# Tuning a nanobody against a CheW-like domain

The target is a CheW-like domain-containing protein from Candidatus Stahlbacteria bacterium, shown here as what may be a single domain.

Target sequence: MKYLICRIGKTNLAFQIENVEGVLEEVKIVPVPKAPEYVEGITNVRNQIVSVISLAKLLKKDLKTGQKWILIVEDNNRFICEIDEVGDLINVEETTPVKGKPGIIVSTIERGGEIYSVIDPRKITRG

Starting nanobody: EVQLQASGGGLVQAGGSLRLSCAASGRTFSIKTMAWFRQAPGKEREFVTAIELSGGDTSYTDSVKGRFTISRDNAKNTVYLEMNSLKPEDTAVYYCATSNIISFSRRFPQNLLNYWGQGTQVTVSS

Computed backbone of the complex, before any changes:
Amino acid sequence: MKYLICRIGKTNLAFQIENVEGVLEEVKIVPVPKAPEYVEGITNVRNQIVSVISLAKLLKKDLKTGQKWILIVEDNNRFICEIDEVGDLINVEETTPVKGKPGIIVSTIERGGEIYSVIDPRKITRG
Amino acid sequence: EVQLQASGGGLVQAGGSLRLSCAASGRTFSIKTMAWFRQAPGKEREFVTAIELSGGDTSYTDSVKGRFTISRDNAKNTVYLEMNSLKPEDTAVYYCATSNIISFSRRFPQNLLNYWGQGTQVTVSS
């Protein structure tokens, strides 16, 4: 299974490639009044309105530089998340599920002495 | 698995033209982007141009805008690079590559290209 790895601060993250539509470097965000704190606003991506979600706030982490975004797709839902770095595409045969009831991190990948937290986009859009 | 075959390189006089081809085979249904990179002797590989296969959106590095045109033939899983008004500075090995994602930036990040062809040599003499 292929994953796109990325980073927020010192936190390593991974997304299944099927959930990644693309990457962006220029985003104009329009704030939405009374949205939840982790919703930064909306933006226009090729004539479609897309939510801008703060993955950093959901994970309680801080961006270092930011200014890179991943466009996530799951079923018919699309949203973007700001990150610090876009890493490589990696092949992984197995992941280690998190114990208990998972939040937005559902499993981990250990590779090259690093641990990557696998994000399930459904947990972001469905709570 | 995707295999890429680049062809069409050669020796050409400055001001001349060449047409490169890159044909993809294998599991091509997952390809969203095809791109050309080039590497001149003693330099790092650099982005030249990319095309999104679904919508046909293109991007070009500044030094080739107006001279190079990327196009696609989705029925053949092939992209073409028309190179006109060639300059000695265009001399390089040209590599085609693919990605399972798109980039909305002006340049496609090299680390997100997951299949690469062998390359084809383009030499532009003065």

Numbering runs sequentially along each chain, without an antibody scheme. All structures and outcomes here are computed, so every statement about binding is a prediction.

The site consists mostly of strands, with hydrophobic residues such as V23, L24, L71 and L89 alongside charged K2, E21, E25 and R46. The nanobody's CDR3 lies along it, with I102 and F104 making backbone hydrogen bonds to the strand carrying V23. From CDR2, E52 and D57 form salt bridges to target R46.

Each trial mutates the incumbent, the best nanobody so far, and is compared with it.

## Trial 1: E52Q

What happens when this CDR2 glutamate becomes a neutral amide?

Result: E52Q is predicted to destabilize the complex. The salt bridge to target R46 dwindles to a faint contact, and binder D57 stops resting against that arginine. Glutamine has similar reach, so the missing charge probably matters. The starting design stays.

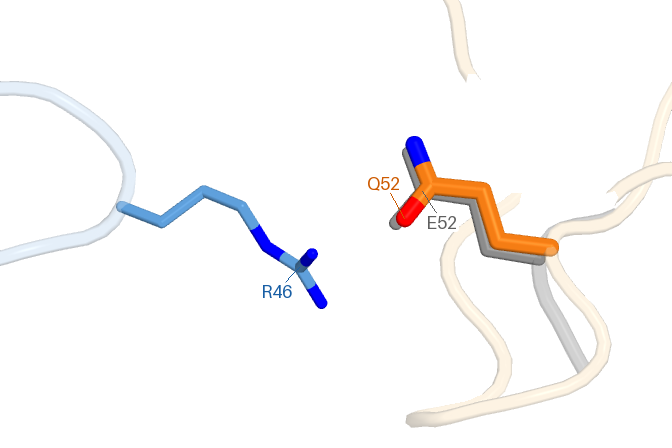
E52Q beside target R46, with the old side chain gray, the new one orange and target residues blue. Dashes in these pictures mark polar contacts in a single prediction; some don't hold up in repeat predictions, and the text doesn't count them.

## Trial 2: I102L + L112I

Can two CDR3 positions trade leucine and isoleucine?

Result: The predicted destabilization is large. L102 keeps the backbone bonds to target E21 and V23 but loses its packing against E21. Where L112 sat against target V23 and V86, I112 only grazes the surface. Moving a side chain's branch may spoil the fit, though the blame cannot be divided here. Both are dropped.

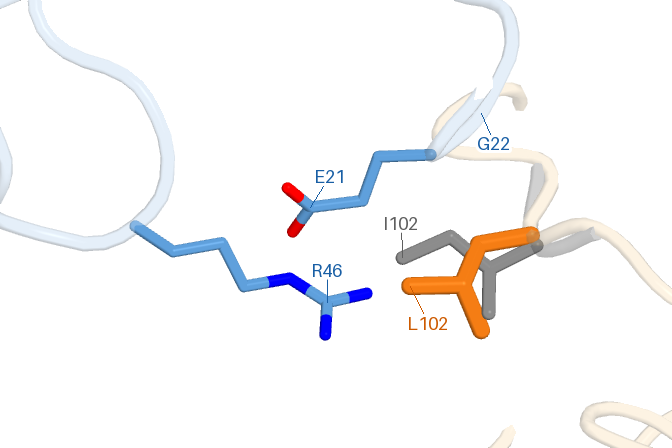
I102L with target E21, G22 and R46.

## Trial 3: N100Y + F104Y

What do two tyrosines do in CDR3?

Result: Together they are predicted to stabilize the complex. N100 hardly reached the target, whereas Y100 lies against K2, I17 and L89. Y104 retains phenylalanine's contacts with target L24, V45, R46 and L71 and adds a hydrogen bond to E21. Either the broader cover or the new bond could help, and both mutations enter the incumbent.

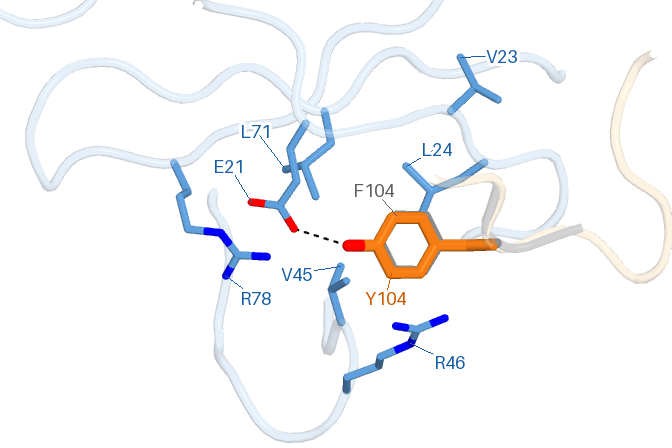
F104Y among target E21, V23, L24, V45, R46, L71 and R78.

## Trial 4: D57P + N111R

How does proline in CDR2 combine with arginine in CDR3?

Result: Predicted stability is essentially unchanged. P57 still leans on target R46 without aspartate's salt bridge, while the hydrogen bond from binder position 111 shifts from the backbone of target G87 to V86. That salt bridge may be dispensable, unless the effects cancel. The incumbent stays.

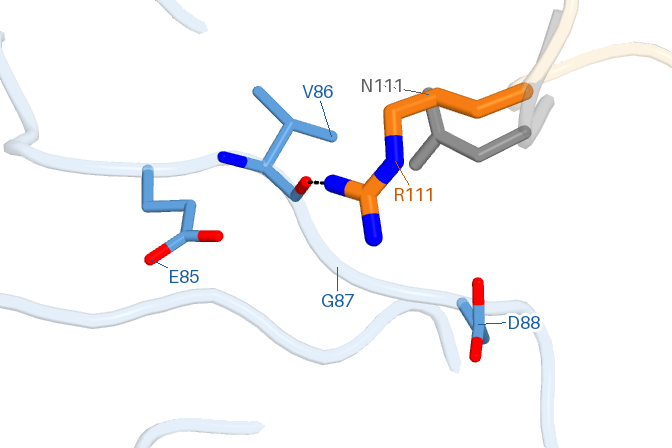
N111R near target E85, V86, G87 and D88.

## Trial 5: I102M

What about an unbranched side chain at this CDR3 position?

Result: Methionine is predicted to destabilize the complex and is discarded. It preserves the backbone bonds and even adds packing against target E21, so the contacts do not explain the loss. Isoleucine's beta branch may better support the extended shape needed for strand pairing.

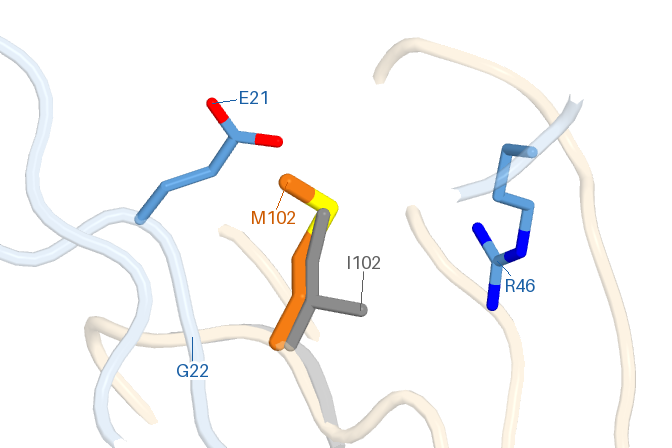
I102M with target E21, G22 and R46.

## Trial 6: Y100E + Y104F + S105T

How does CDR3 respond to a new acid, one less ring hydroxyl and an extra methyl?

Result: The model predicts a less stable complex. E100 forms a salt bridge with target K2 but gives up I17 and L89. F104 loses the hydrogen bond to target E21, and T105 loses the one to E25 while gaining contact with L24. The salt bridge apparently cannot cover these combined losses, and none of the mutations is kept.

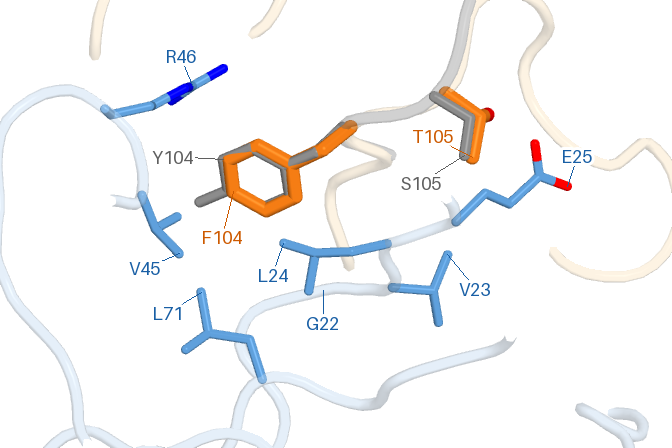
Y104F + S105T with target G22, V23, L24, E25, V45, R46 and L71.

## Trial 7: E52W + I101A + Y104N

What if one CDR2 side chain grows while two in CDR3 shrink?

Result: This set is predicted to destabilize the complex greatly. No reliable binding arrangement emerges, so the new contacts are unknown. It removes the acid paired with target R46, the isoleucine covering I17, V20 and V23, and the ring against L24, V45 and L71. Any of these could contribute, and the incumbent stands.

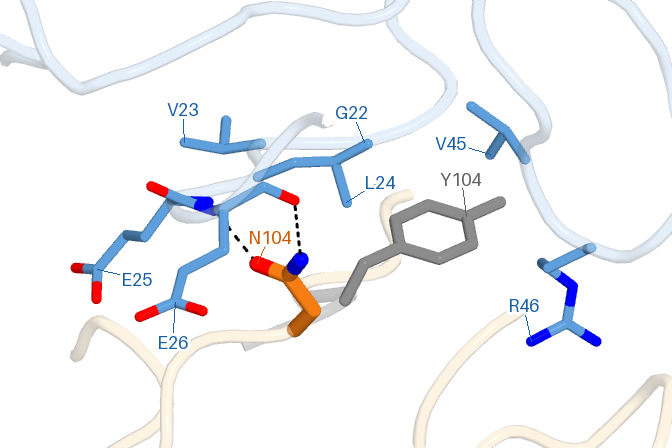
Y104N with target G22, V23, L24, E25, E26, V45 and R46.

## Trial 8: Y104W

How does a larger ring fare in the middle of CDR3?

Result: Predicted stability falls, so tyrosine stays. W104 picks up packing against target G22 and V23 but loses V45 and the hydrogen bond to E21. Binder L112 also leaves target V23. Tyrosine's shape and hydroxyl seem better matched to this spot.

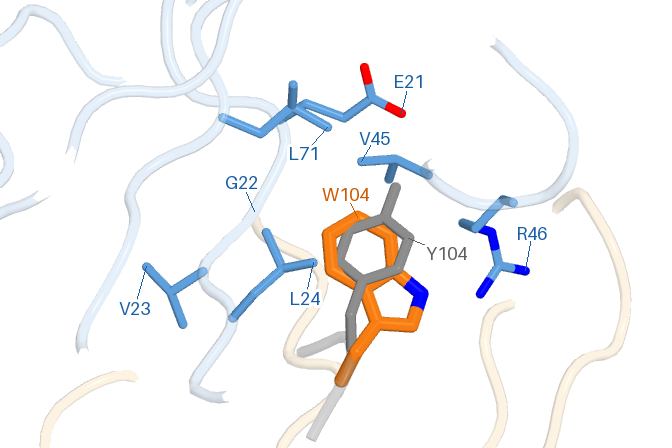
Y104W among target E21, G22, V23, L24, V45, R46 and L71.

## Trial 9: S105D

What happens with a CDR3 acid next to target E25?

Result: The complex is predicted to be about as stable as before. Serine's hydrogen bond to E25 gives way to one with its backbone, and D105 also contacts target L24. These contacts may offset the repulsion between neighboring acids. Serine is retained.

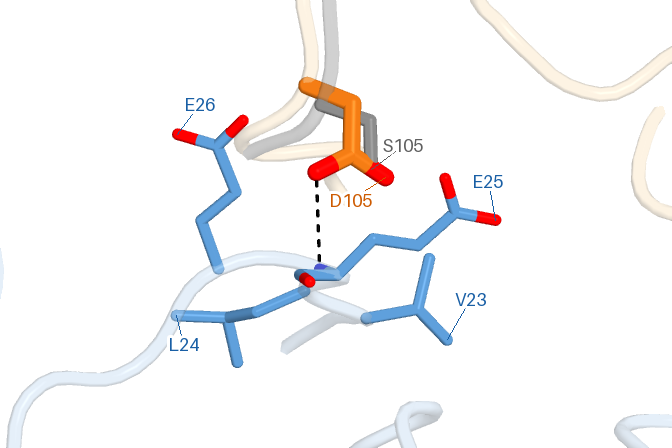
S105D beside target V23, L24, E25 and E26.

## Trial 10: I102L

What does this CDR3 leucine do alone?

Result: It is predicted to destabilize the complex. The backbone bonds to target E21 and V23 persist, but neighboring binder I101 loses its packing against V23. Like methionine, leucine lacks a beta branch, again suggesting a role for loop shape. Isoleucine remains.

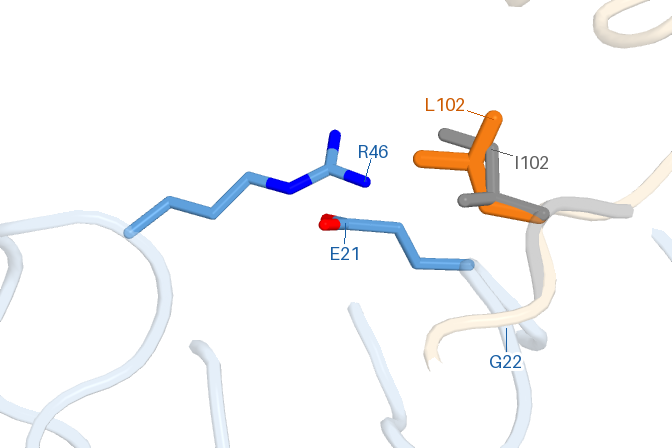
I102L with target E21, G22 and R46.

## Trial 11: D57N + Y100W + Y115R

How do a CDR2 amide and a CDR3 tryptophan and arginine work together?

Result: The trio is predicted to stabilize the complex and yields a new incumbent. N57 stays against target R46 without a salt bridge. W100 covers K2, I17 and L89 as tyrosine did, and binder L112 now reaches L89 too. Y115 only brushed target K2, and R115 makes no lasting contact. The larger ring may fill its patch better, but no mutation can take sole credit.

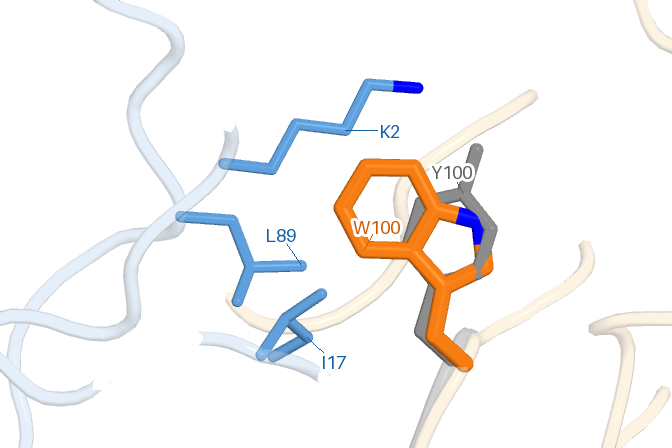
Y100W against target K2, I17 and L89.

## Trial 12: S103Y

What does a ring do between the CDR3 residues that pair with the target's strand?

Result: S103Y stabilizes the complex in the prediction and is carried forward. Serine only skimmed target V23 and R46, whereas tyrosine rests against V23 and E25 and hydrogen bonds to E25. Binder Y104 also gains packing against V23, although I102, S105 and L112 each lose some. A hydrophobic ring with a polar tip plausibly suits this mixed surface.

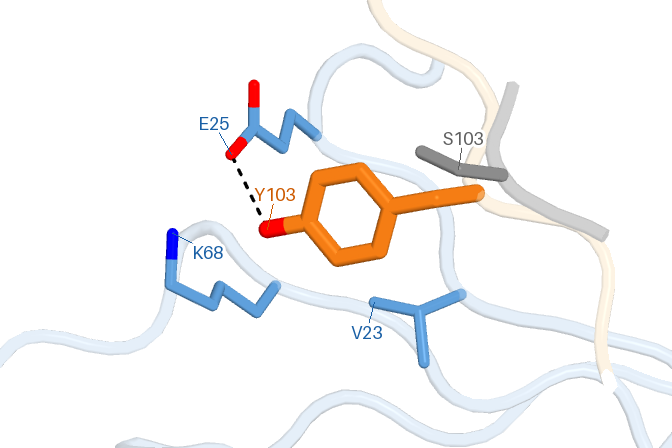
S103Y with target V23, E25 and K68.

## Trial 13: Y103D

And aspartate at the same position?

Result: A less stable complex is predicted, so tyrosine stays. D103 still meets target V23 but loses both packing and hydrogen bonding with E25. Binder S105 and N111 also lose hydrogen bonds, to target E25 and D88 respectively. A short acid probably cannot replace the ring's reach and donor hydroxyl.

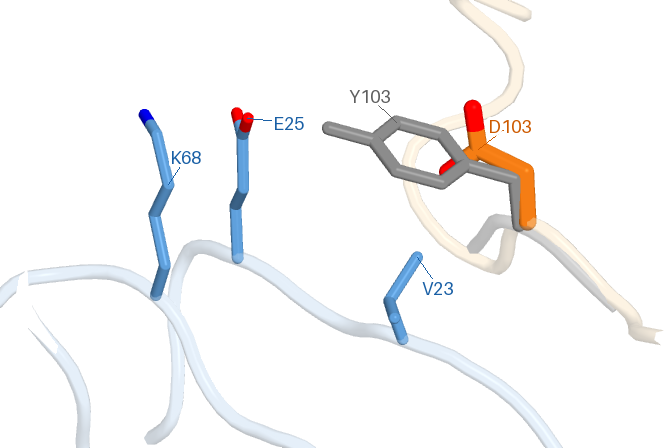
Y103D with target V23, E25 and K68.

## Trial 14: E52D

Does the length of this CDR2 acid matter?

Result: Shortening it is predicted to destabilize the complex. The salt bridge survives, and binder S54 and Y104 gain hydrogen bonds to target R46. However, N57 loses its packing against R46, and Y104 against V23 and V45. The shorter reach may shift the surrounding fit. Glutamate is kept.

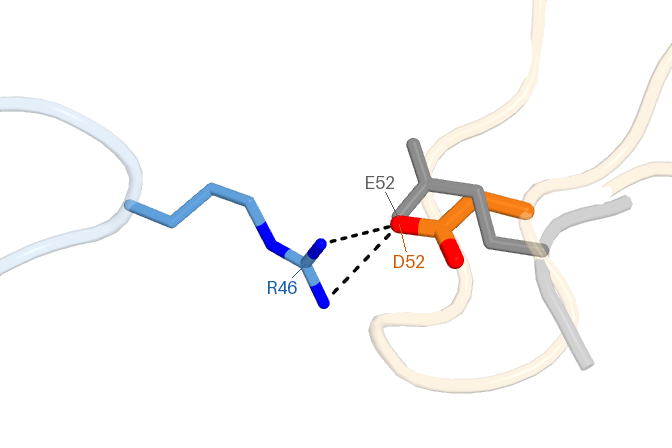
E52D beside target R46.

## Trial 15: N57E

What if an acid returns to this CDR2 position?

Result: Predicted stability holds roughly level. Like asparagine, E57 rests against target R46 without forming a salt bridge, which suggests that charge matters little here. The incumbent stays.

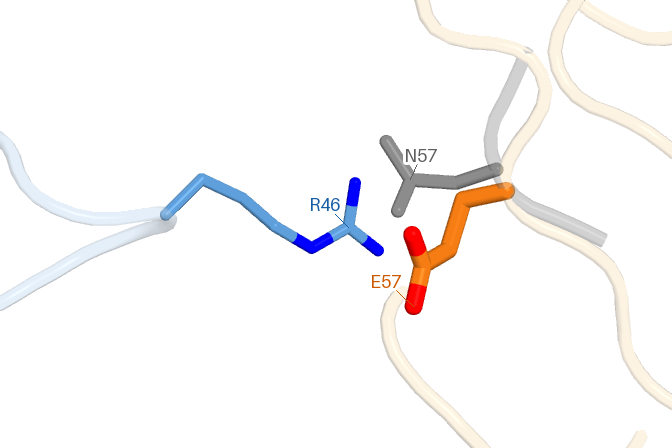
N57E beside target R46.

## The final design

The overall best comes from trial 12. It carries D57N + N100W + S103Y + F104Y + Y115R and is predicted to form a far more stable complex than the starting design, with a confidently modeled interface.

Final nanobody: EVQLQASGGGLVQAGGSLRLSCAASGRTFSIKTMAWFRQAPGKEREFVTAIELSGGNTSYTDSVKGRFTISRDNAKNTVYLEMNSLKPEDTAVYYCATSWIIYYSRRFPQNLLNRWGQGTQVTVSS

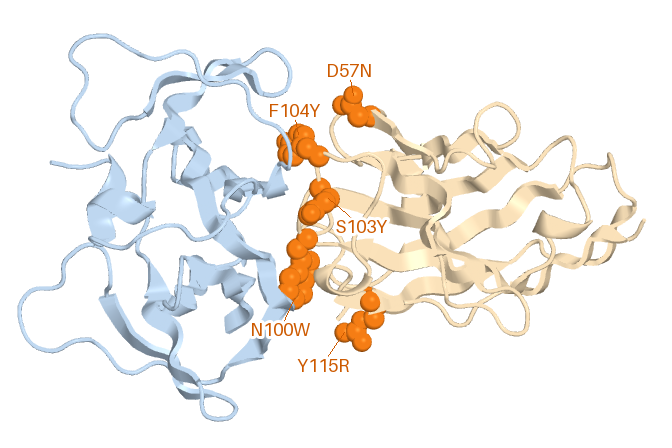
The final complex, with the target pale blue, the binder pale orange and side chains changed from the start as orange spheres.

## What this target wants

The predictions favor a CDR3 that pairs its backbone with target E21 and V23, with isoleucine at binder position 102 and aromatic rings around it. Tyrosine at 103 spans target V23 and E25, and tyrosine at 104 covers L24, V45, R46 and L71 while bonding to E21. A large ring at 100 covers K2, I17 and L89, though it was never tested alone. Binder I101 and L112 supply further hydrophobic contact.

In CDR2, the predictions favor glutamate at 52 to meet target R46. Binder positions 57 and 105 appear more forgiving.

They disfavor glutamine or aspartate at 52, leucine or methionine at 102, aspartate at 103 and tryptophan at 104. Throughout, a new contact is worth weighing against the neighboring contacts it displaces.